# Nanobody designs against plant SRP19

The binder covered a surface of the land-plant signal recognition particle 19 kDa protein (SRP19) made up of a helix bearing acidic residues and histidines, a neighbouring strand, and nearby helical and loop segments. All structures and binding effects described here came from computation, not from laboratory measurement.

Target sequence: MDGGGGGGDLRSSIKKWNVIYPVYINSKKTVAEGRRIASGKACPDPTCVEIADCCHHLKIPHAIELDKAYPRDFFQVGRVRVQLKKEDGSPVNPSIKTKKQLLIQIAELVPKHHGRTKKQEPASSSAAGTSKPGGKGGKKKK

Starting nanobody: QVQLQESGGGLVQAGGSLRLSCAASGSLDDYNIVGWYRQAPGKQREFVAISHPFDTGYAGSVKGRFTISRDNAKNTVYLQMNSLEPEDTAVYYCNVWPDLRQYWGQGTQVTVSA

The predicted pose of the binder on its target:
Amino acid sequence: MDGGGGGGDLRSSIKKWNVIYPVYINSKKTVAEGRRIASGKACPDPTCVEIADCCHHLKIPHAIELDKAYPRDFFQVGRVRVQLKKEDGSPVNPSIKTKKQLLIQIAELVPKHHGRTKKQEPASSSAAGTSKPGGKGGKKKK
Amino acid sequence: QVQLQESGGGLVQAGGSLRLSCAASGSLDDYNIVGWYRQAPGKQREFVAISHPFDTGYAGSVKGRFTISRDNAKNTVYLQMNSLEPEDTAVYYCNVWPDLRQYWGQGTQVTVSA
């Protein structure tokens, strides 16, 4: 909670917003560890910064909340608060009516970040073996 | 494409202050995520500060001493660094996340002498 500089009143106004943790969409985590969407719809090792940037792309108001439990690995911890509904109850983005819909759309967008175009990922070989069952990759089946 | 250029680095004695600036060639809106990172010799690049309209965040080692800010009218991001310590010596990079892309500056050297 050490971040907070000029944002105290904004903190109060967003407390009612939904919260997204990176684990919710992390394909390398199990449901028991916190994943909330199917592993085939998730993405590997998302960061809260990437999630926030996806929210910006989707025109979803959001706020990053940092976590100090991992001082050298800021992007694997933390969370993003998101506003799904306006004050009148209508969706802020008409294509996104539920938290789960937002999680799925974020998980589709994270791998499209420019910095993820295979710079340093042994994960691409993991992805090829996503299923461990050896199926053909992609939105692939198996 | 967004180009970023840092300035304001230099040599300063421990306890001193510096203000880094990062000029962006494109427009920044309130929701672009902007940040500062640093890399000391022989170490990995590490997070320093991040700014977003609803929150700012700092690495624990700089909290209370550094302040990130931005002036979107000038397309500029700032890092005010107070109470500098020799451990703050590094090349400082600014970073911007406009819409599924990430851009980095070329870096500015900060050296804090004991």

Residues are numbered sequentially along each chain, not by an antibody scheme. Every swap was made in the nanobody, and each design was compared with the baseline, meaning the best design up to that point.

## The helical face and its surroundings

The Trp97→Glu mutant was predicted to bind the target much less avidly than the baseline. In the binder's CDR3, Trp97 had rested against the target's Val49, Glu50, Asp53 and His113, whereas the mutant could not be placed reliably. A carboxylate probably suited this spot poorly because it faced acidic neighbours.

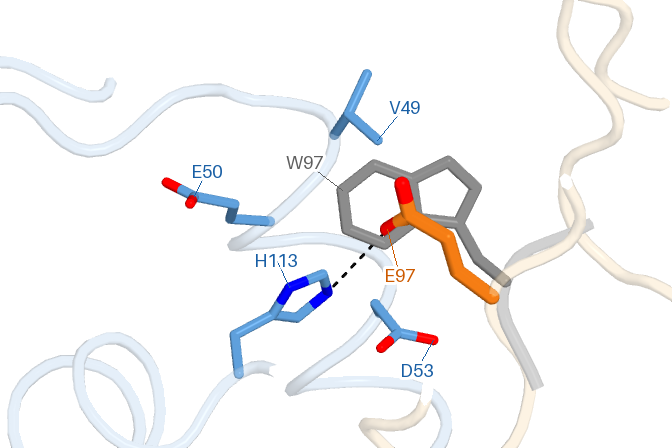
Trp97→Glu near target Val49, Glu50, Asp53 and His113, with the old side chain gray, the new one orange and target residues blue. In every panel, a dashed line is a polar contact in that particular model; some don't hold up in repeat predictions, and the text doesn't count them.

Tyr31→Thr + Asp55→Glu: a much worse predicted binder. Tyr31 in CDR1 had leaned on target His56, and Asp55 in CDR2 had formed a salt bridge with target Arg11. No dependable complex emerged. Either the missing ring or the longer acid could have been responsible.

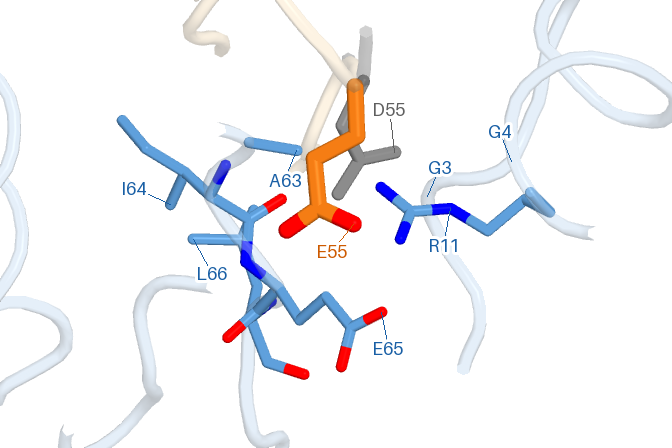
Asp55→Glu, with the variant laid onto the earlier pose, near target Arg11 and Ala63 through Leu66.

The His52→Arg + Leu100→Ile + Arg101→Gln variant was expected to bind far less strongly. Binder His52 had hydrogen-bonded to target His62, and Arg101 had lain against target His114. Leu100 had nestled against the target's Cys54 and His57 while its backbone bonded to Asp53 and His114. With the variant's placement uncertain, no single swap could be blamed.

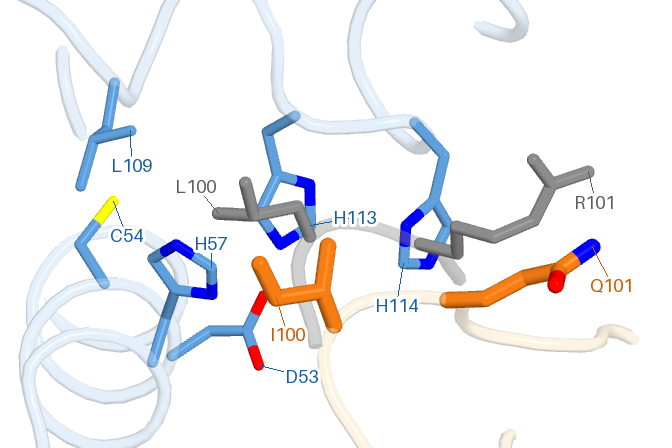
Leu100→Ile + Arg101→Gln near target Asp53, Cys54, His57, His113 and His114.

The Thr56→Tyr + Arg101→Gln variant was modelled as about as good a binder as the baseline, which stayed in place. Neither residue at binder position 56 touched the target consistently. Gln101 kept the contact with target His114 and added a hydrogen bond, suggesting that it had not been the main problem in the previous design.

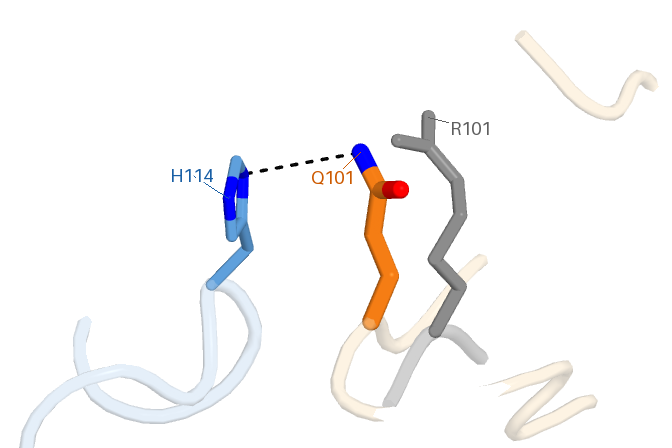
Arg101→Gln beside target His114.

The Trp97→Arg mutant was predicted to bind more avidly and became the baseline. Arginine gave up tryptophan's contacts with target Glu50 and His113, but still lay along Val49 and Asp53 and formed a salt bridge with the latter. The binder shifted: its Ile33 and Ile50 left the helix, while its His52 reached target Ala63 and its Leu100 settled against target Asp53. Together with the glutamate result, this suggested that the acidic patch favoured a positive charge.

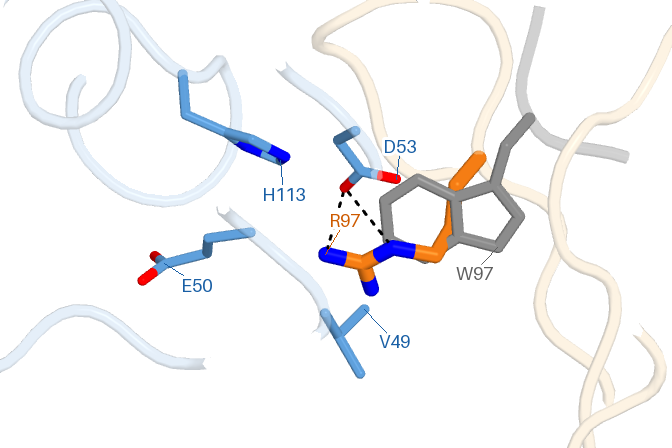
Trp97→Arg near target Val49, Glu50, Asp53 and His113.

## CDR2 and the target's strand

Asp55→Thr: a worse predicted binder. In the new baseline, Asp55 only grazed target Ile64. Threonine hydrogen-bonded to that residue's backbone and touched target Leu66. However, the binder moved, and although its Tyr31 met target His56, it lost the bond from Asn32 to target His62 and the contact from His52 to target Ala63. Those losses may have outweighed the gains.

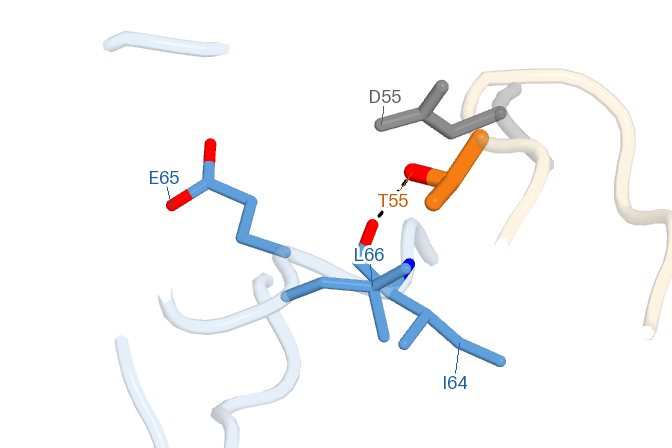
Asp55→Thr, with the old binder laid onto the new pose, near target Ile64, Glu65 and Leu66.

The Asp55→Thr + Leu100→Ile variant was expected to bind far less strongly, and it yielded no trustworthy pose. Since Thr55 alone had cost less, Ile100 probably accounted for the extra damage. Leucine had fitted among the target's Asp53, Cys54, His57 and His113. Isoleucine branches closer to the main chain, which may have spoiled that fit or the backbone bond to target His114.

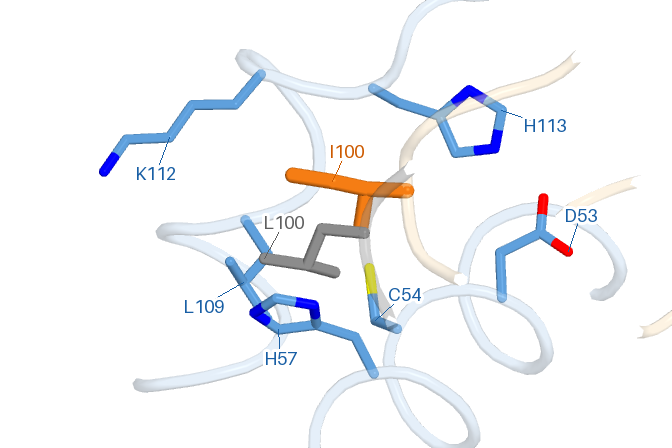
Leu100→Ile near target Asp53, Cys54, His57 and His113.

The Gly57→Asn variant came out of the modelling as a worse binder than the baseline. Glycine had barely reached target Leu66, whereas asparagine pressed against it, and in the shifted pose binder His52 bonded to the backbone of target Ile64. These added contacts did not explain the decline.

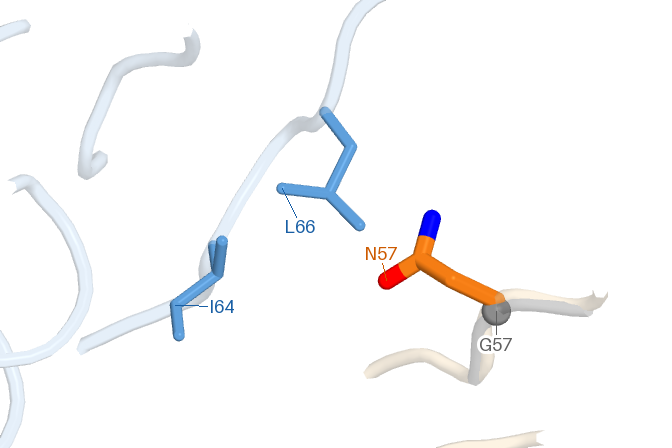
Gly57→Asn, with the old binder laid onto the new pose, near target Ile64 and Leu66.

The Asp55→Thr + Gly57→Asn + Arg101→His mutant was predicted to bind more avidly, and all three swaps were carried forward. The binder repositioned so that Thr55 bonded to the backbone of target Ile64, and Asn57 to the backbones of target Ile64 and Leu66. His101 added a hydrogen bond to the existing contact with target His114, and Leu100's backbone bonded to target His113, though binder His52 left target Ala63.

Thr55 and Asn57 had each lowered predicted binding alone, so they may have cooperated in gripping the exposed backbone. His101 was never tested separately, leaving its share unknown.

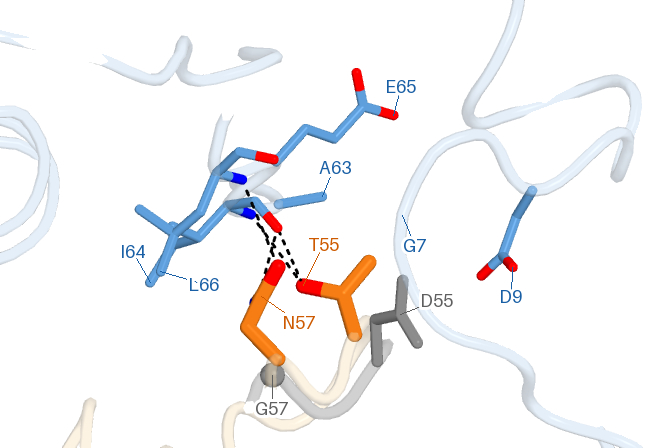
Gly57→Asn + Asp55→Thr near target Ala63, Ile64, Glu65 and Leu66.

Thr55→Ile: a much worse predicted binder, with no reliable placement on the target. Isoleucine is branched like threonine but lacks the hydroxyl available for bonding to target Ile64. It probably also pushed nonpolar bulk against a polar stretch of backbone.

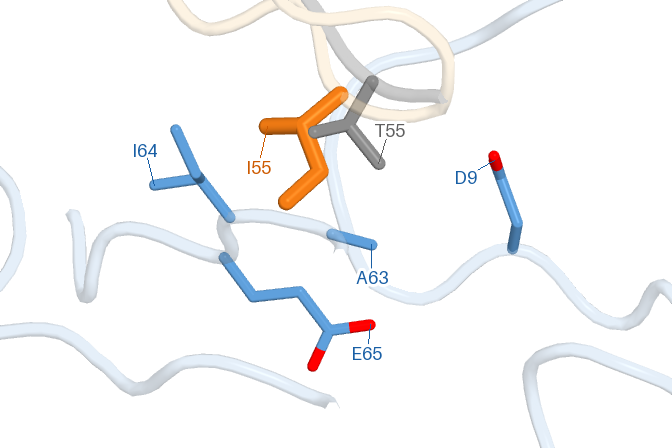
Thr55→Ile, with the variant laid onto the earlier pose, near target Asp9, Ala63, Ile64 and Glu65.

## The target's histidines and the strand edge

The Leu100→Trp + His101→Thr variant was expected to bind far less strongly. Tryptophan bonded to target His57 and reached Leu109 and Lys112, but lost leucine's contacts with target Asp53 and Cys54 and the backbone bond to His114. Thr101 still touched target His114 without hydrogen-bonding to it. The large ring may have displaced the loop, though the two swaps could not be separated.

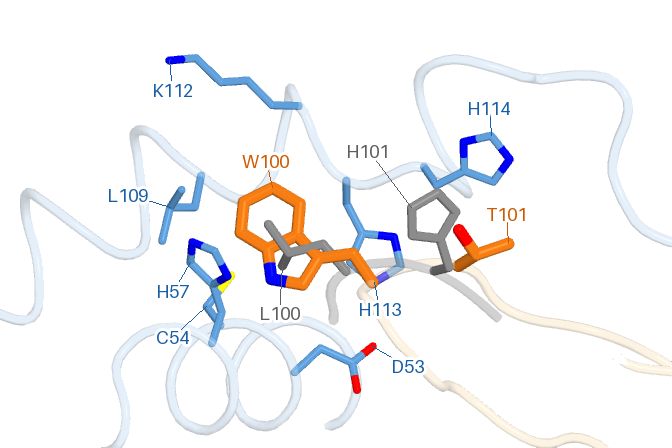
Leu100→Trp + His101→Thr near target Cys54, His57, Leu109, Lys112, His113 and His114.

Against this target, the Asn57→Leu variant was computed to be a much worse binder than the baseline. Leucine touched target Leu66 and Ala69 but could not reproduce the amide's bonds to the Ile64 and Leu66 backbones. CDR1 also moved, with binder Asp29 and Tyr31 gaining contacts as Asn32 and Ile33 lost theirs. A nonpolar side chain of similar size apparently could not replace the polar grip.

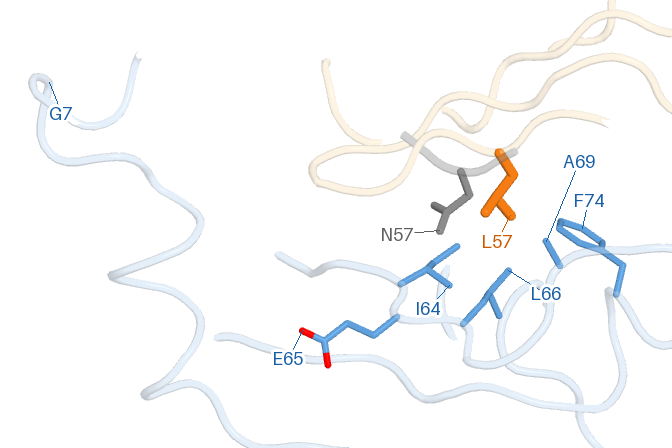
Asn57→Leu near target Ile64, Leu66 and Ala69.

The His52→Asp + Pro98→Leu mutant was predicted to bind more avidly and became the baseline. Binder His52 had bonded to target His62 and rested on Ile64, whereas the shorter aspartate bonded to Ile64's backbone. Leu98 just brushed target His56, where proline had made no lasting contact. As the pose adjusted, Arg97 gained a bond to target His113 and Leu100 left target Asp53. The gain could have come from the new backbone bond, a CDR3 freed of proline, or both.

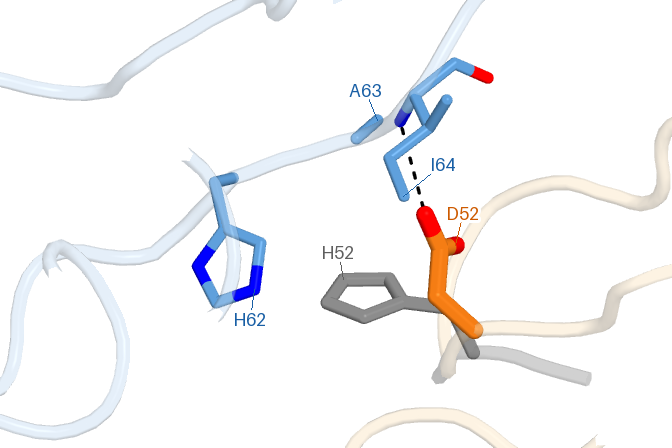
His52→Asp near target His62, Ala63 and Ile64.

Phe54→Leu + Asp99→Phe: a much worse predicted binder. Binder Phe54 had sat among the target's Leu10, Ile14, Trp17 and Ala63, and the smaller leucine no longer reached Ile14. Phe99 lay against target His56 but lacked aspartate's hydrogen bonds to His56 and His57. Arg97 also lost its links to target Asp53 and His113. The pair seemed to loosen both the hydrophobic patch and the polar network.

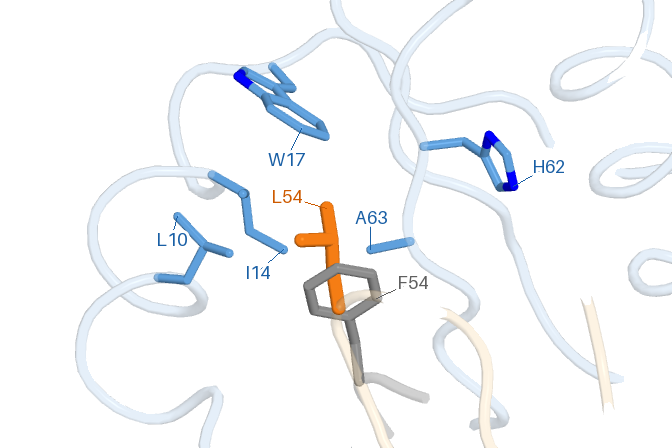
Phe54→Leu near target Leu10, Ile14, Trp17 and Ala63.

## The surface between helix and strand

The Ile33→Val + Asp52→Met + Leu98→His variant was expected to bind far less strongly. Valine hardly reached target Ile64, on which isoleucine had rested. Methionine traded aspartate's backbone bond for nonpolar contact with target Ile64 and Leu66, and His98 found no stable partner. Binder Asn32 lost its contacts and Phe47 left target Leu66, although Tyr31 and Leu100 regained the helix. A weaker hold on the strand was a plausible cause, but no swap was isolated.

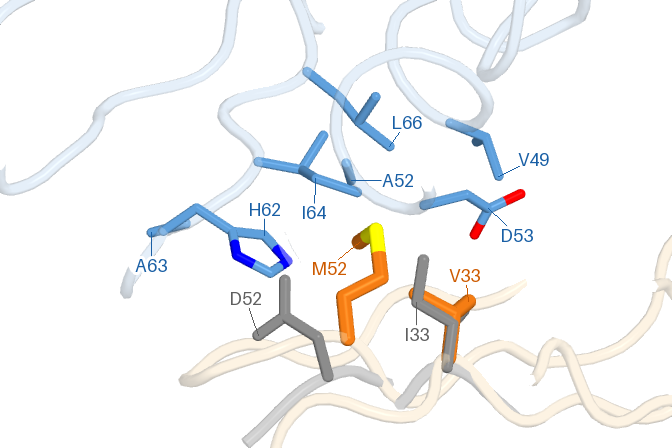
Asp52→Met + Ile33→Val near target Asp53, His62, Ile64 and Leu66.

The Asn57→Gly + Arg97→Trp + Leu98→Pro variant was modelled as a much worse binder than the baseline. These reversions removed Asn57's bonds to the target backbone, Arg97's salt bridge with target Asp53 and Leu98's light touch on target His56. Tryptophan recovered its original contacts, and Leu100's backbone bond moved from target His113 back to Asp53. The broad ring apparently could not compensate for the lost polar interactions.

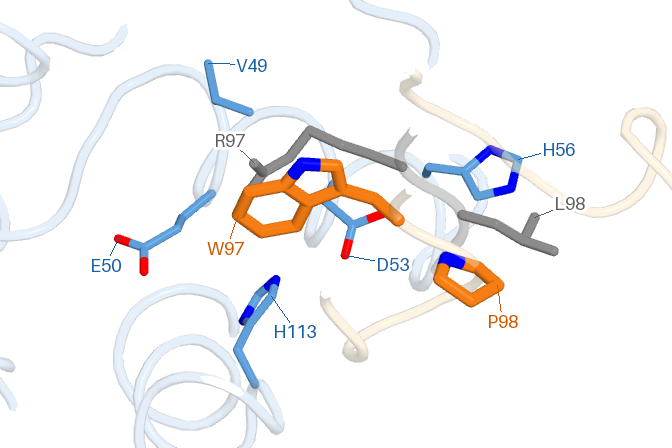
Arg97→Trp + Leu98→Pro near target Val49, Glu50, Asp53, His56 and His113.

The Ile50→Val mutant was predicted to bind about as avidly as the baseline and was not adopted. Isoleucine had touched target Ile64 and Leu66, while valine only skimmed Leu66 in an adjusted pose. This CDR2 contact therefore seemed to contribute little.

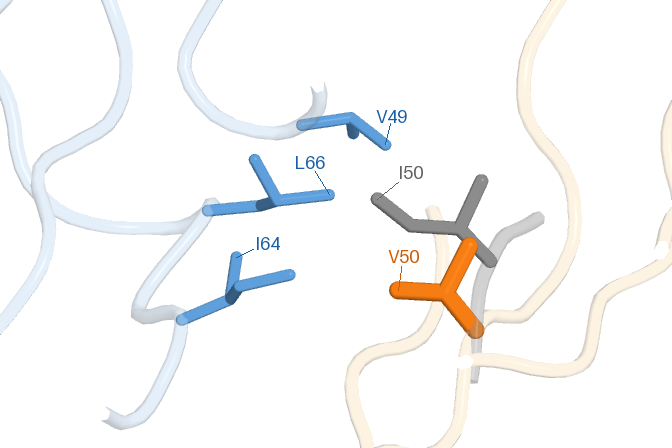
Ile50→Val near target Val49, Ile64 and Leu66.

Thr56→Tyr + Arg97→Ser: a worse predicted binder. Serine scarcely reached target Val49 and Asp53, and lacked arginine's salt bridge and its bond to target His113. Leu100's backbone again switched from target His113 to Asp53. Tyr56 made no steady contact, where threonine had grazed target Arg11. Because Tyr56 had appeared harmless earlier, losing arginine was the likelier cause.

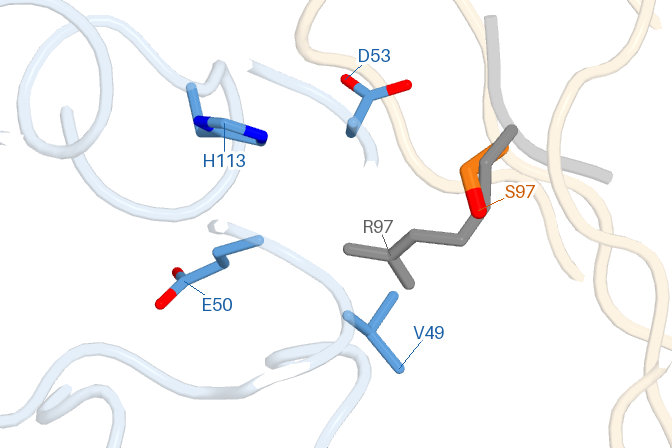
Arg97→Ser near target Val49, Glu50, Asp53 and His113.

## What the target wants from a binder

The best design carried His52→Asp + Asp55→Thr + Gly57→Asn + Trp97→Arg + Pro98→Leu + Arg101→His. It was predicted to bind far better than the starting nanobody, with a confidently modelled interface.

Final nanobody: QVQLQESGGGLVQAGGSLRLSCAASGSLDDYNIVGWYRQAPGKQREFVAISDPFTTNYAGSVKGRFTISRDNAKNTVYLQMNSLEPEDTAVYYCNVRLDLHQYWGQGTQVTVSA

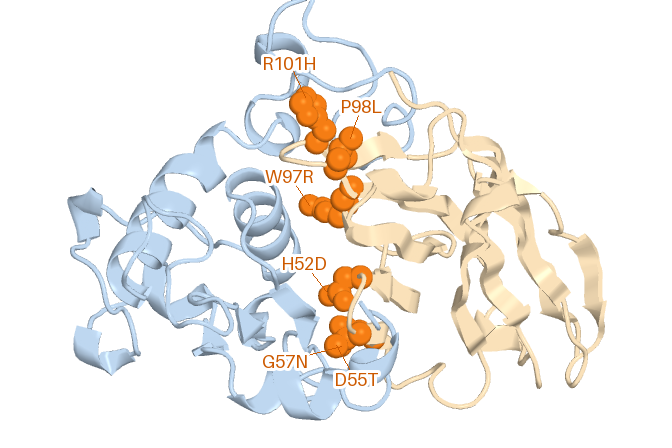
The whole final complex, with the target pale blue, the binder pale orange and side chains that differ from the start as orange spheres.

On the helical face, the predictions favoured a long, positive side chain at binder position 97 to pair with target Asp53. Beside it, Asp99, Leu100 and His101 engaged the target's histidines, with leucine's shape apparently mattering at position 100.

Along the strand, they favoured compact polar residues at binder positions 52, 55 and 57, bonding together to the target backbone at Ile64 and Leu66. Around these, binder Phe54 covered the hydrophobic patch at target Trp17, Asn32 and Ile33 supported the fit, and framework Phe47 rested on the target's Leu66, Tyr70 and Phe75. Binder positions 50 and 56 seemed more forgiving.

The predictions argued against an acid at binder position 97 and nonpolar replacements at 55 or 57. Designs with isoleucine or tryptophan at 100, methionine at 52, or leucine at 54 with phenylalanine at 99 also fared badly, though always with several swaps at once. Extra contacts alone did not ensure better predicted binding, and swaps that fared poorly alone could still belong to a favoured combination.